The starting design is a 117-residue nanobody that sits against an ASCH domain-containing protein from Alphaproteobacteria, touching it with all three CDRs.

Target: MTDPVSSPPSGWESFDRFSFGDSPALADELLGLVIRGIKTGTCWAACDGQQTHIGKLSVVCDGRDQPRVITRTVALEKRRYCDVDEVFAAKEGEGDRSLAYWRGEHERYFRRLNQFSETMELWCEEFAVVFVFPHTH

Starting nanobody: EVQLVESGGGLVQPGGSLRLSCVGSGRLRSDFVMGWYRQAPGQEPEFLARITGDGITKYADSVKGRFTISRDLAKSTVYLQMDYLKPEDTAVYYCNAYAPRSGYEAWGQGTQVTVSS

Numbering is sequential along each chain, with no antibody scheme. In CDR3, Pro100 and Arg101 rest on target Trp44 and Gln51, and Arg101 forms a salt bridge with target Glu125. CDR2 meets target Asp48, while CDR1 lies near target Asp16 and Arg17. All structures and binding changes here are computed predictions, not observations. Each variant is made from the best design so far, called the parent.

## Variant 1

Tyr98→Lys/Ser102→Leu replaces a ring lying on target Tyr109 and Leu113 and a serine touching target Phe18 and Gly21. With both applied, predicted binding is reduced. Lys98 pairs with target Asp48 and Leu102 reaches target Phe20, which apparently does not repay the lost ring contacts and backbone hydrogen bond to Gly21.

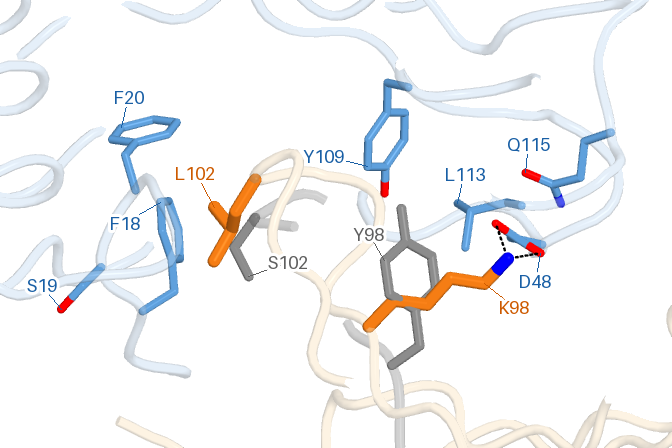
Tyr98→Lys/Ser102→Leu, with old side chains gray, new ones orange, and target residues including Phe18, Asp48 and Tyr109 blue. In every panel, a dashed line is a polar contact in that particular model; the description keeps to bonds found in a majority of the models.

## Variant 2

Arg27→Lys/Arg50→Phe/Thr52→Ile alters one contact with target Arg17 and two with target Asp48, including Arg50's salt bridge. In this variant, modelled recognition is far poorer. No reliable placement emerges, so contacts cannot explain the result.

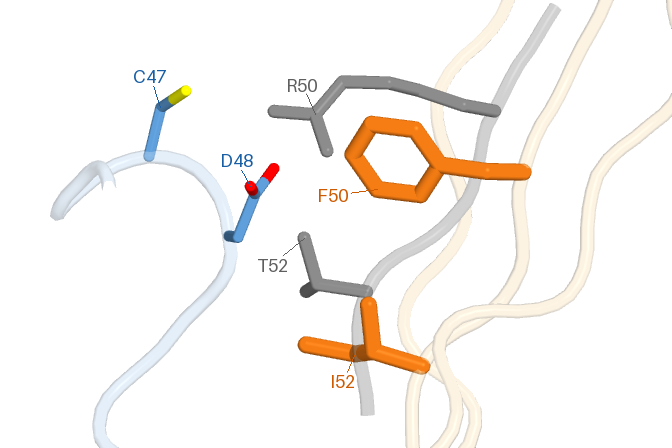
Arg50→Phe/Thr52→Ile beside target Cys47 and Asp48.

## Variant 3

Asp31→Val/Val33→Ala changes an aspartate touching target Gln51 near target Asp16, and a valine resting on target Asp48. Here the prediction is that binding is up, and this becomes the parent.

Val31 only grazes Gln51, and Ala33 has no lasting contact. Binder Arg50 leaves Asp48 and, like framework Tyr37, hydrogen-bonds to the backbone of target Leu113, while framework Phe47 meets target Asn114. These new contacts, or relief of repulsion from Asp16, may explain the gain.

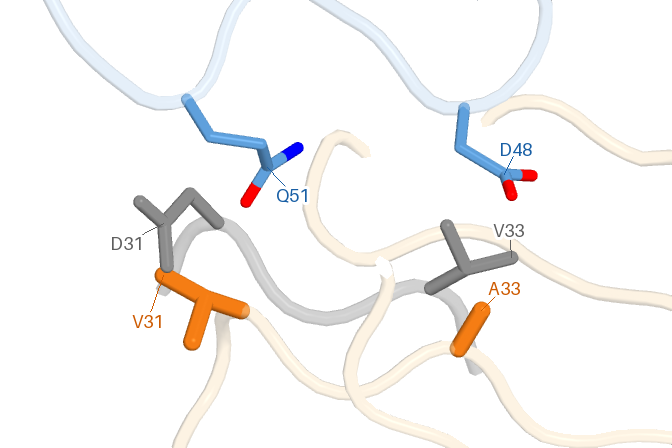
Asp31→Val/Val33→Ala with target Asp48 and Gln51.

## Variant 4

Tyr104→Arg/Glu105→Gly replaces residues that, in the new parent, lie on target Asp22 and pair with target Arg112, respectively. The pair appears to impair predicted binding. Arg104 gains several contacts, including a salt bridge to target Asp65, but losing the Arg112 bridge may cost more.

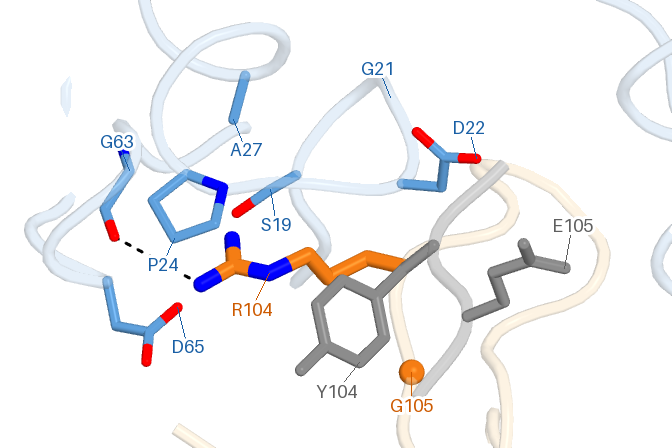
Tyr104→Arg/Glu105→Gly near target Gly21, Asp22 and Asp65.

## Variant 5

Ser102→Leu/Gly103→Ser enlarges the serine bonded to target Gly21 and a glycine that skims target Gly21, Asp22 and Tyr109. With these applied, binding is expected to be reduced. Leu102 again reaches target Phe20 and loses the Gly21 backbone bond, probably a poor trade. Ser103 adds only faint contacts.

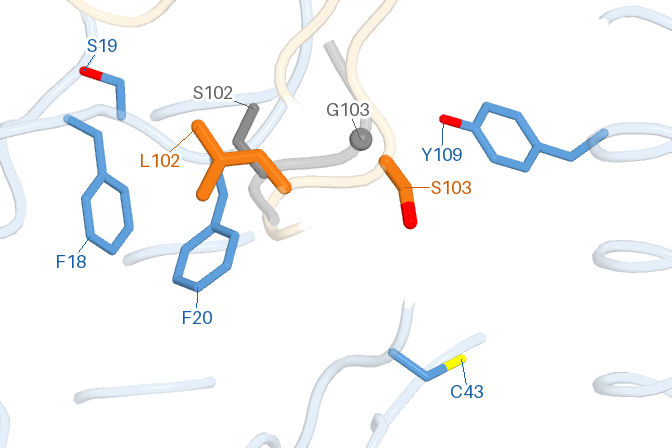
Ser102→Leu/Gly103→Ser among target Phe18, Phe20 and Tyr109.

## Variant 6

Tyr98→Lys/Gly103→Ser changes the same glycine and a tyrosine that now hydrogen-bonds to target Asp48 and Gln115. In this variant, computed recognition is much poorer. Lys98 forms a salt bridge with Asp48 and Ser103 leans on target Tyr109. The likely cost is the loss of the tyrosine's bonds, along with contacts to target Gly21 and Asn114.

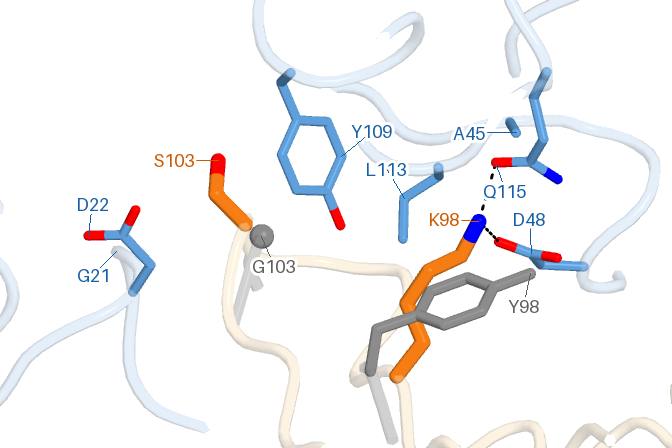
Tyr98→Lys/Gly103→Ser with target Asp48, Tyr109 and Gln115.

## Variant 7

Tyr98→Phe/Tyr104→Phe removes the hydroxyls from one ring on target Asp48 and Leu113 and another on target Asp22. The computed call is that binding is sharply down. Both rings keep their packing, but the hydrogen bonds to target Asp48 and Gln115 vanish. This points to the Tyr98 hydroxyl, though neither mutation is tested alone.

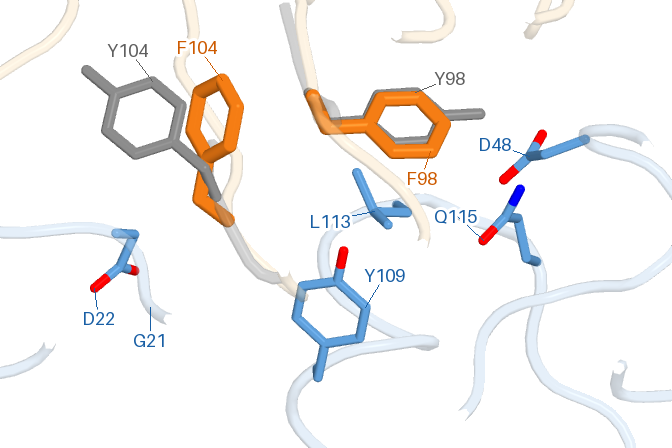
Tyr98→Phe/Tyr104→Phe beside target Asp22, Asp48 and Gln115.

## Variant 8

Pro100→Gly/Tyr104→Gly replaces the proline seated on target Trp44, Asp48 and Gln51 and the ring on target Asp22. This appears to impair modelled binding severely. Both glycines make only glancing contacts, and the more flexible loop is probably harder to hold in its bound shape.

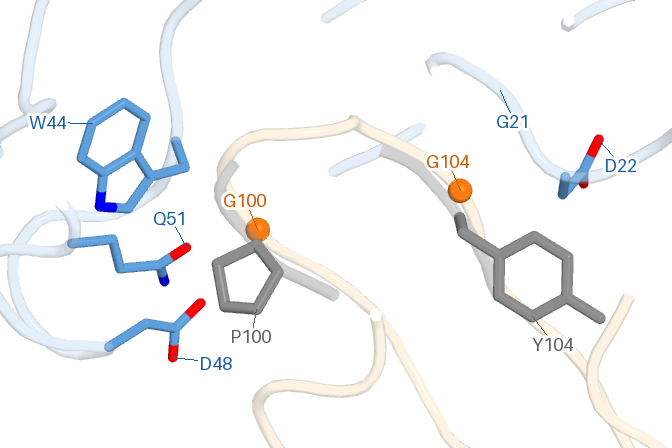
Pro100→Gly/Tyr104→Gly near target Asp22, Trp44 and Gln51.

## Variant 9

Tyr98→Arg/Ser102→Glu puts charges where the parent bonds to target Asp48, Gln115 and Gly21. With both applied, predicted binding is greatly reduced. Arg98 pairs with Asp48 and Glu102 keeps the Gly21 bond, but binder Tyr37, Phe47 and Arg50 lose their hold on target Leu113 and Asn114. A salt bridge again seems no substitute for the tyrosine.

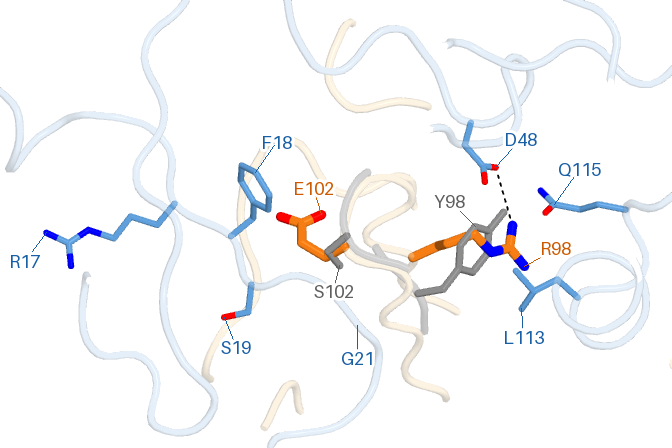
Tyr98→Arg/Ser102→Glu with target Phe18, Asp48 and Leu113.

## Variant 10

Tyr98→Lys/Ser102→Leu/Glu105→Asp changes those same two positions and shortens the acid paired with target Arg112. In this variant, predicted recognition is far poorer. There is no dependable structure to interpret, although the first two mutations also fare poorly together in variant 1.

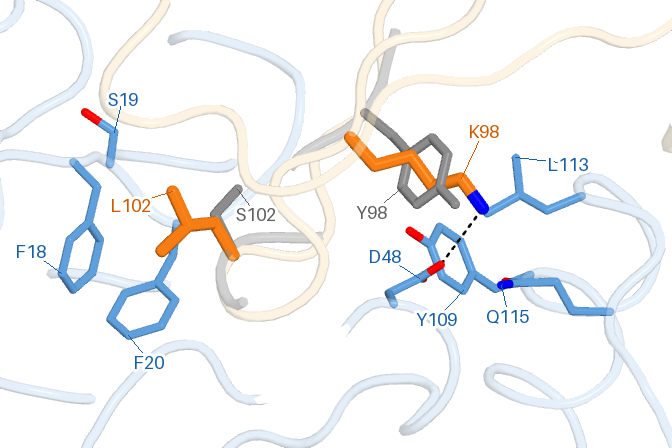
The Tyr98→Lys/Ser102→Leu mutations with target Phe18, Asp48 and Tyr109.

## Variant 11

Pro100→Lys/Gly103→Leu puts long side chains in place of the proline on target Trp44 and the glycine near target Tyr109. The prediction here is that binding is down.

The nanobody shifts: Lys100 pairs with target Asp16, and Leu103 nestles among target Trp44, Tyr109 and Phe110. Binder Tyr98 and Ser102 lose their hydrogen bonds, which probably outweighs the added packing.

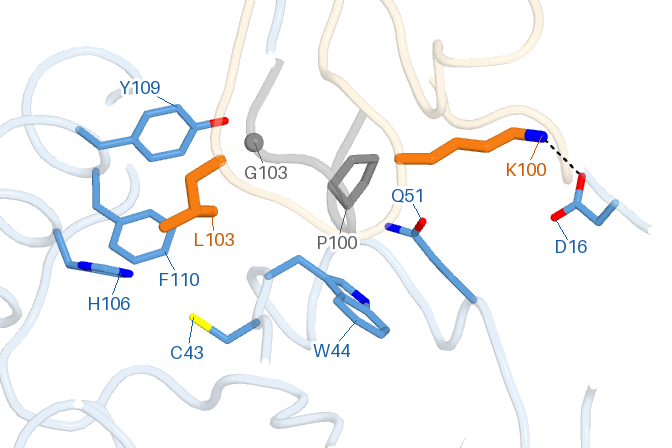
Pro100→Lys/Gly103→Leu near target Asp16, Trp44 and Tyr109, with the parent laid onto the new pose.

## Variant 12

Pro100→Met/Arg101→Leu/Gly103→Ile changes those two residues plus the arginine that lies on target Phe18 and Trp44 and bonds to target Ser58 and Glu125. The set appears to impair computed binding heavily. Its placement is uncertain, so the cause is too, but leucine cannot supply arginine's polar side-chain bonds.

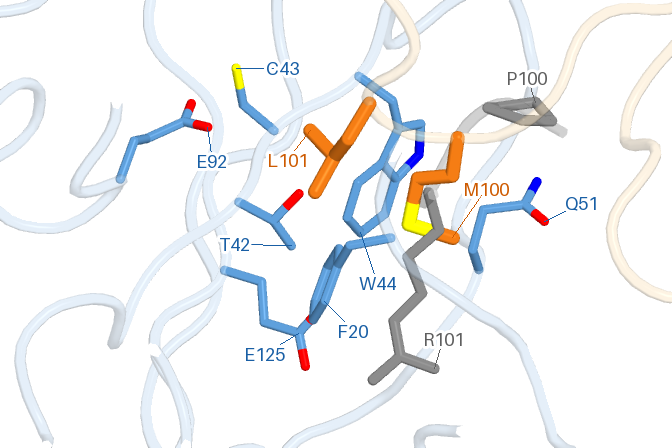
Pro100→Met/Arg101→Leu laid onto the parent's pose, near target Trp44, Gln51 and Glu125.

## Variant 13

Val31→Asn/Ser102→Gly replaces a valine grazing target Gln51 and the serine touching target Phe18 and Gly21. With these applied, predicted binding is enhanced, and both carry forward into the new parent. Asn31 hydrogen-bonds to Gln51, while Gly102 gives up Phe18 but keeps the Gly21 backbone bond. Either the new bond or an easier turn in the loop could be responsible.

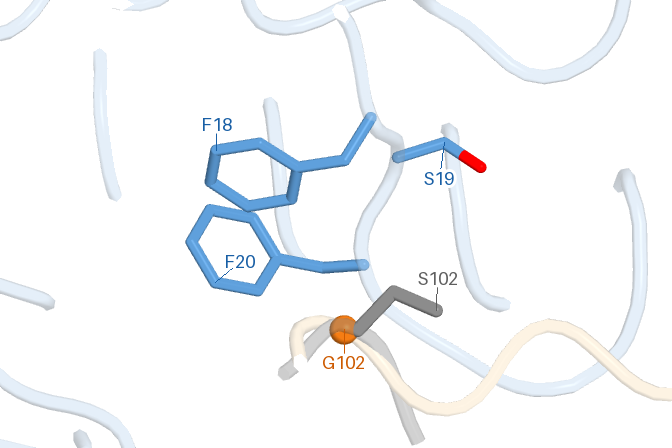
Ser102→Gly beside target Phe18, Ser19 and Phe20.

## Variant 14

Thr52→Ala/Gly102→Leu/Tyr104→Asn changes the glycine bonded to target Gly21 and two residues now lightly touching target Asp48 and Asp22. In this variant, modelled recognition is much poorer. Leu102 again exchanges its backbone bond for packing on target Phe18 and Phe20, and binder Asn31 loses its bond to target Gln51. New bonds from Asn104 to target Ser19 and Gly21 seemingly cannot compensate.

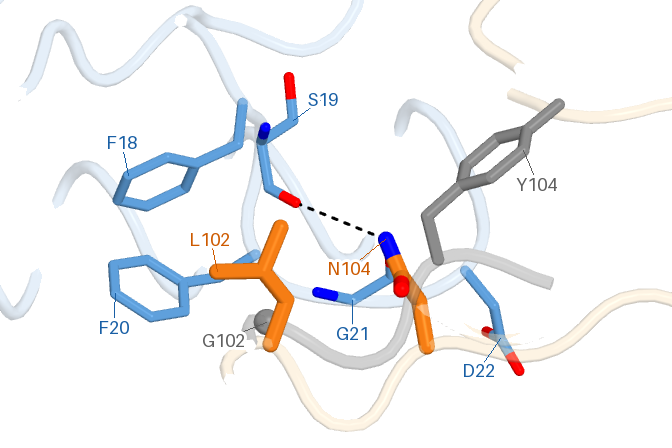
Gly102→Leu/Tyr104→Asn along target Phe18 to Asp22.

## Variant 15

Lys58→Asn/Pro100→Gly/Gly102→Ser alters a lysine brushing target Asn114, the proline on target Trp44 and the glycine bonded to target Gly21. The computed call is that binding is down. Ser102 regains target Phe18, but Gly100 makes only slight contact and binder Asn31 loses its hydrogen bond. The missing proline is again a plausible cause.

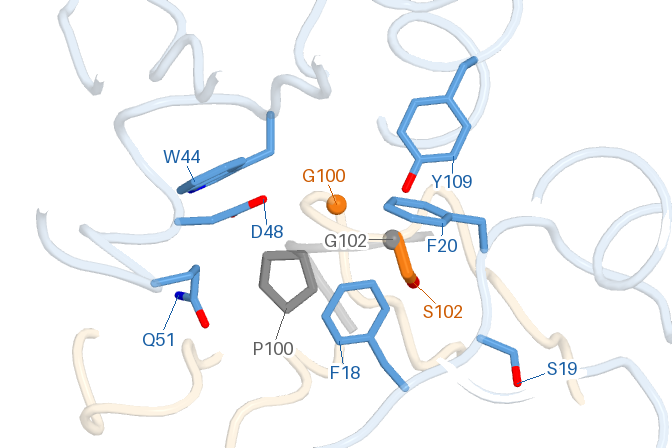
Pro100→Gly/Gly102→Ser with target Phe18, Trp44 and Gln51.

## Variant 16

Asn31→Gly/Arg101→Thr/Gly102→Arg replaces the partners of target Gln51, Glu125 and Gly21, respectively. This appears to impair predicted binding greatly. Thr101 still touches target Trp44 and Gln51, and Arg102 lies on target Phe18. The bonds to target Gln51, Ser58, Glu125 and Gly21 are gone, suggesting that an arginine one position along cannot do the same job.

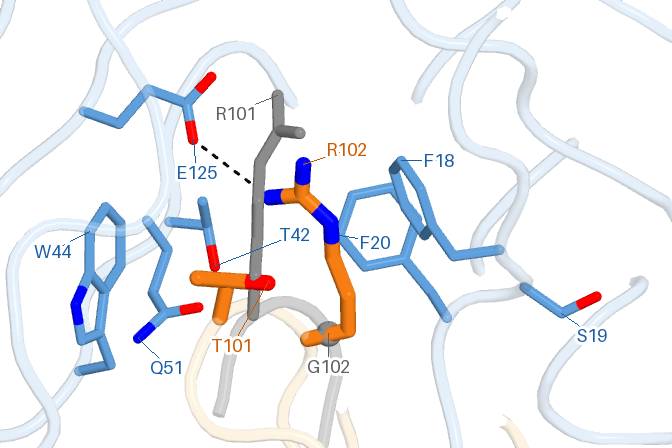
Arg101→Thr/Gly102→Arg near target Phe18, Trp44 and Glu125.

## Variant 17

Met34→Arg/Ala99→Asp/Glu105→Asp changes two residues without stable target contacts and the acid paired with target Arg112. With these applied, binding is predicted to be enhanced, and all three are kept. Asp105 retains the salt bridge, Asp99 just reaches target Phe18 and Tyr109, and Arg34 stays off the target. Binder Tyr37 gains packing on target Leu113, but the contacts do not clearly explain the improvement.

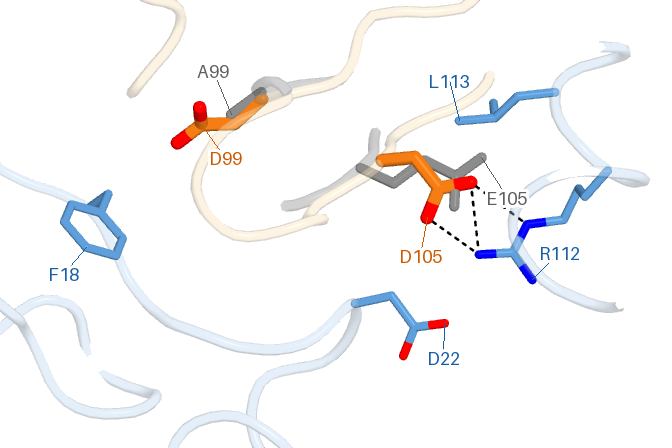
Ala99→Asp/Glu105→Asp with target Phe18, Asp22 and Arg112.

## The final design and what the target favors

Variant 17 is the best overall, with predicted binding far better than the start's. It carries Asp31→Asn/Val33→Ala/Met34→Arg/Ala99→Asp/Ser102→Gly/Glu105→Asp, and its interface is modelled with confidence.

Final nanobody: EVQLVESGGGLVQPGGSLRLSCVGSGRLRSNFARGWYRQAPGQEPEFLARITGDGITKYADSVKGRFTISRDLAKSTVYLQMDYLKPEDTAVYYCNAYDPRGGYDAWGQGTQVTVSS

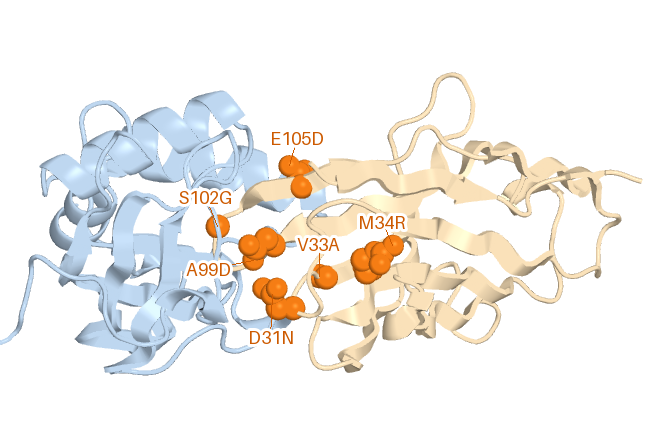
The final complex, with the target pale blue, the binder pale orange and side chains that differ from the start as orange spheres.

Mutations always come in groups here, so preferences at single positions are inferences. The predictions favor an interface carried by CDR3. Tyr98 offers a ring for target Leu113 and a hydroxyl for target Asp48 and Gln115. Pro100 sits compactly on target Trp44, Arg101 reaches target Ser58 and Glu125, and an acid at 105 pairs with target Arg112. Glycines at 102 and 103, followed by Tyr104, appear to let the backbone bond to target Gly21 and Tyr109.

Around this core, the predictions favor a neutral hydrogen-bonding side chain at 31 for target Gln51, with binder Tyr37, Phe47 and Arg50 against target Leu113 and Asn114. They disfavor bulk at 102 or 103 and the replacements tried for Tyr98, Pro100, Arg101 and Tyr104, even when these bring a new salt bridge or more hydrophobic contact.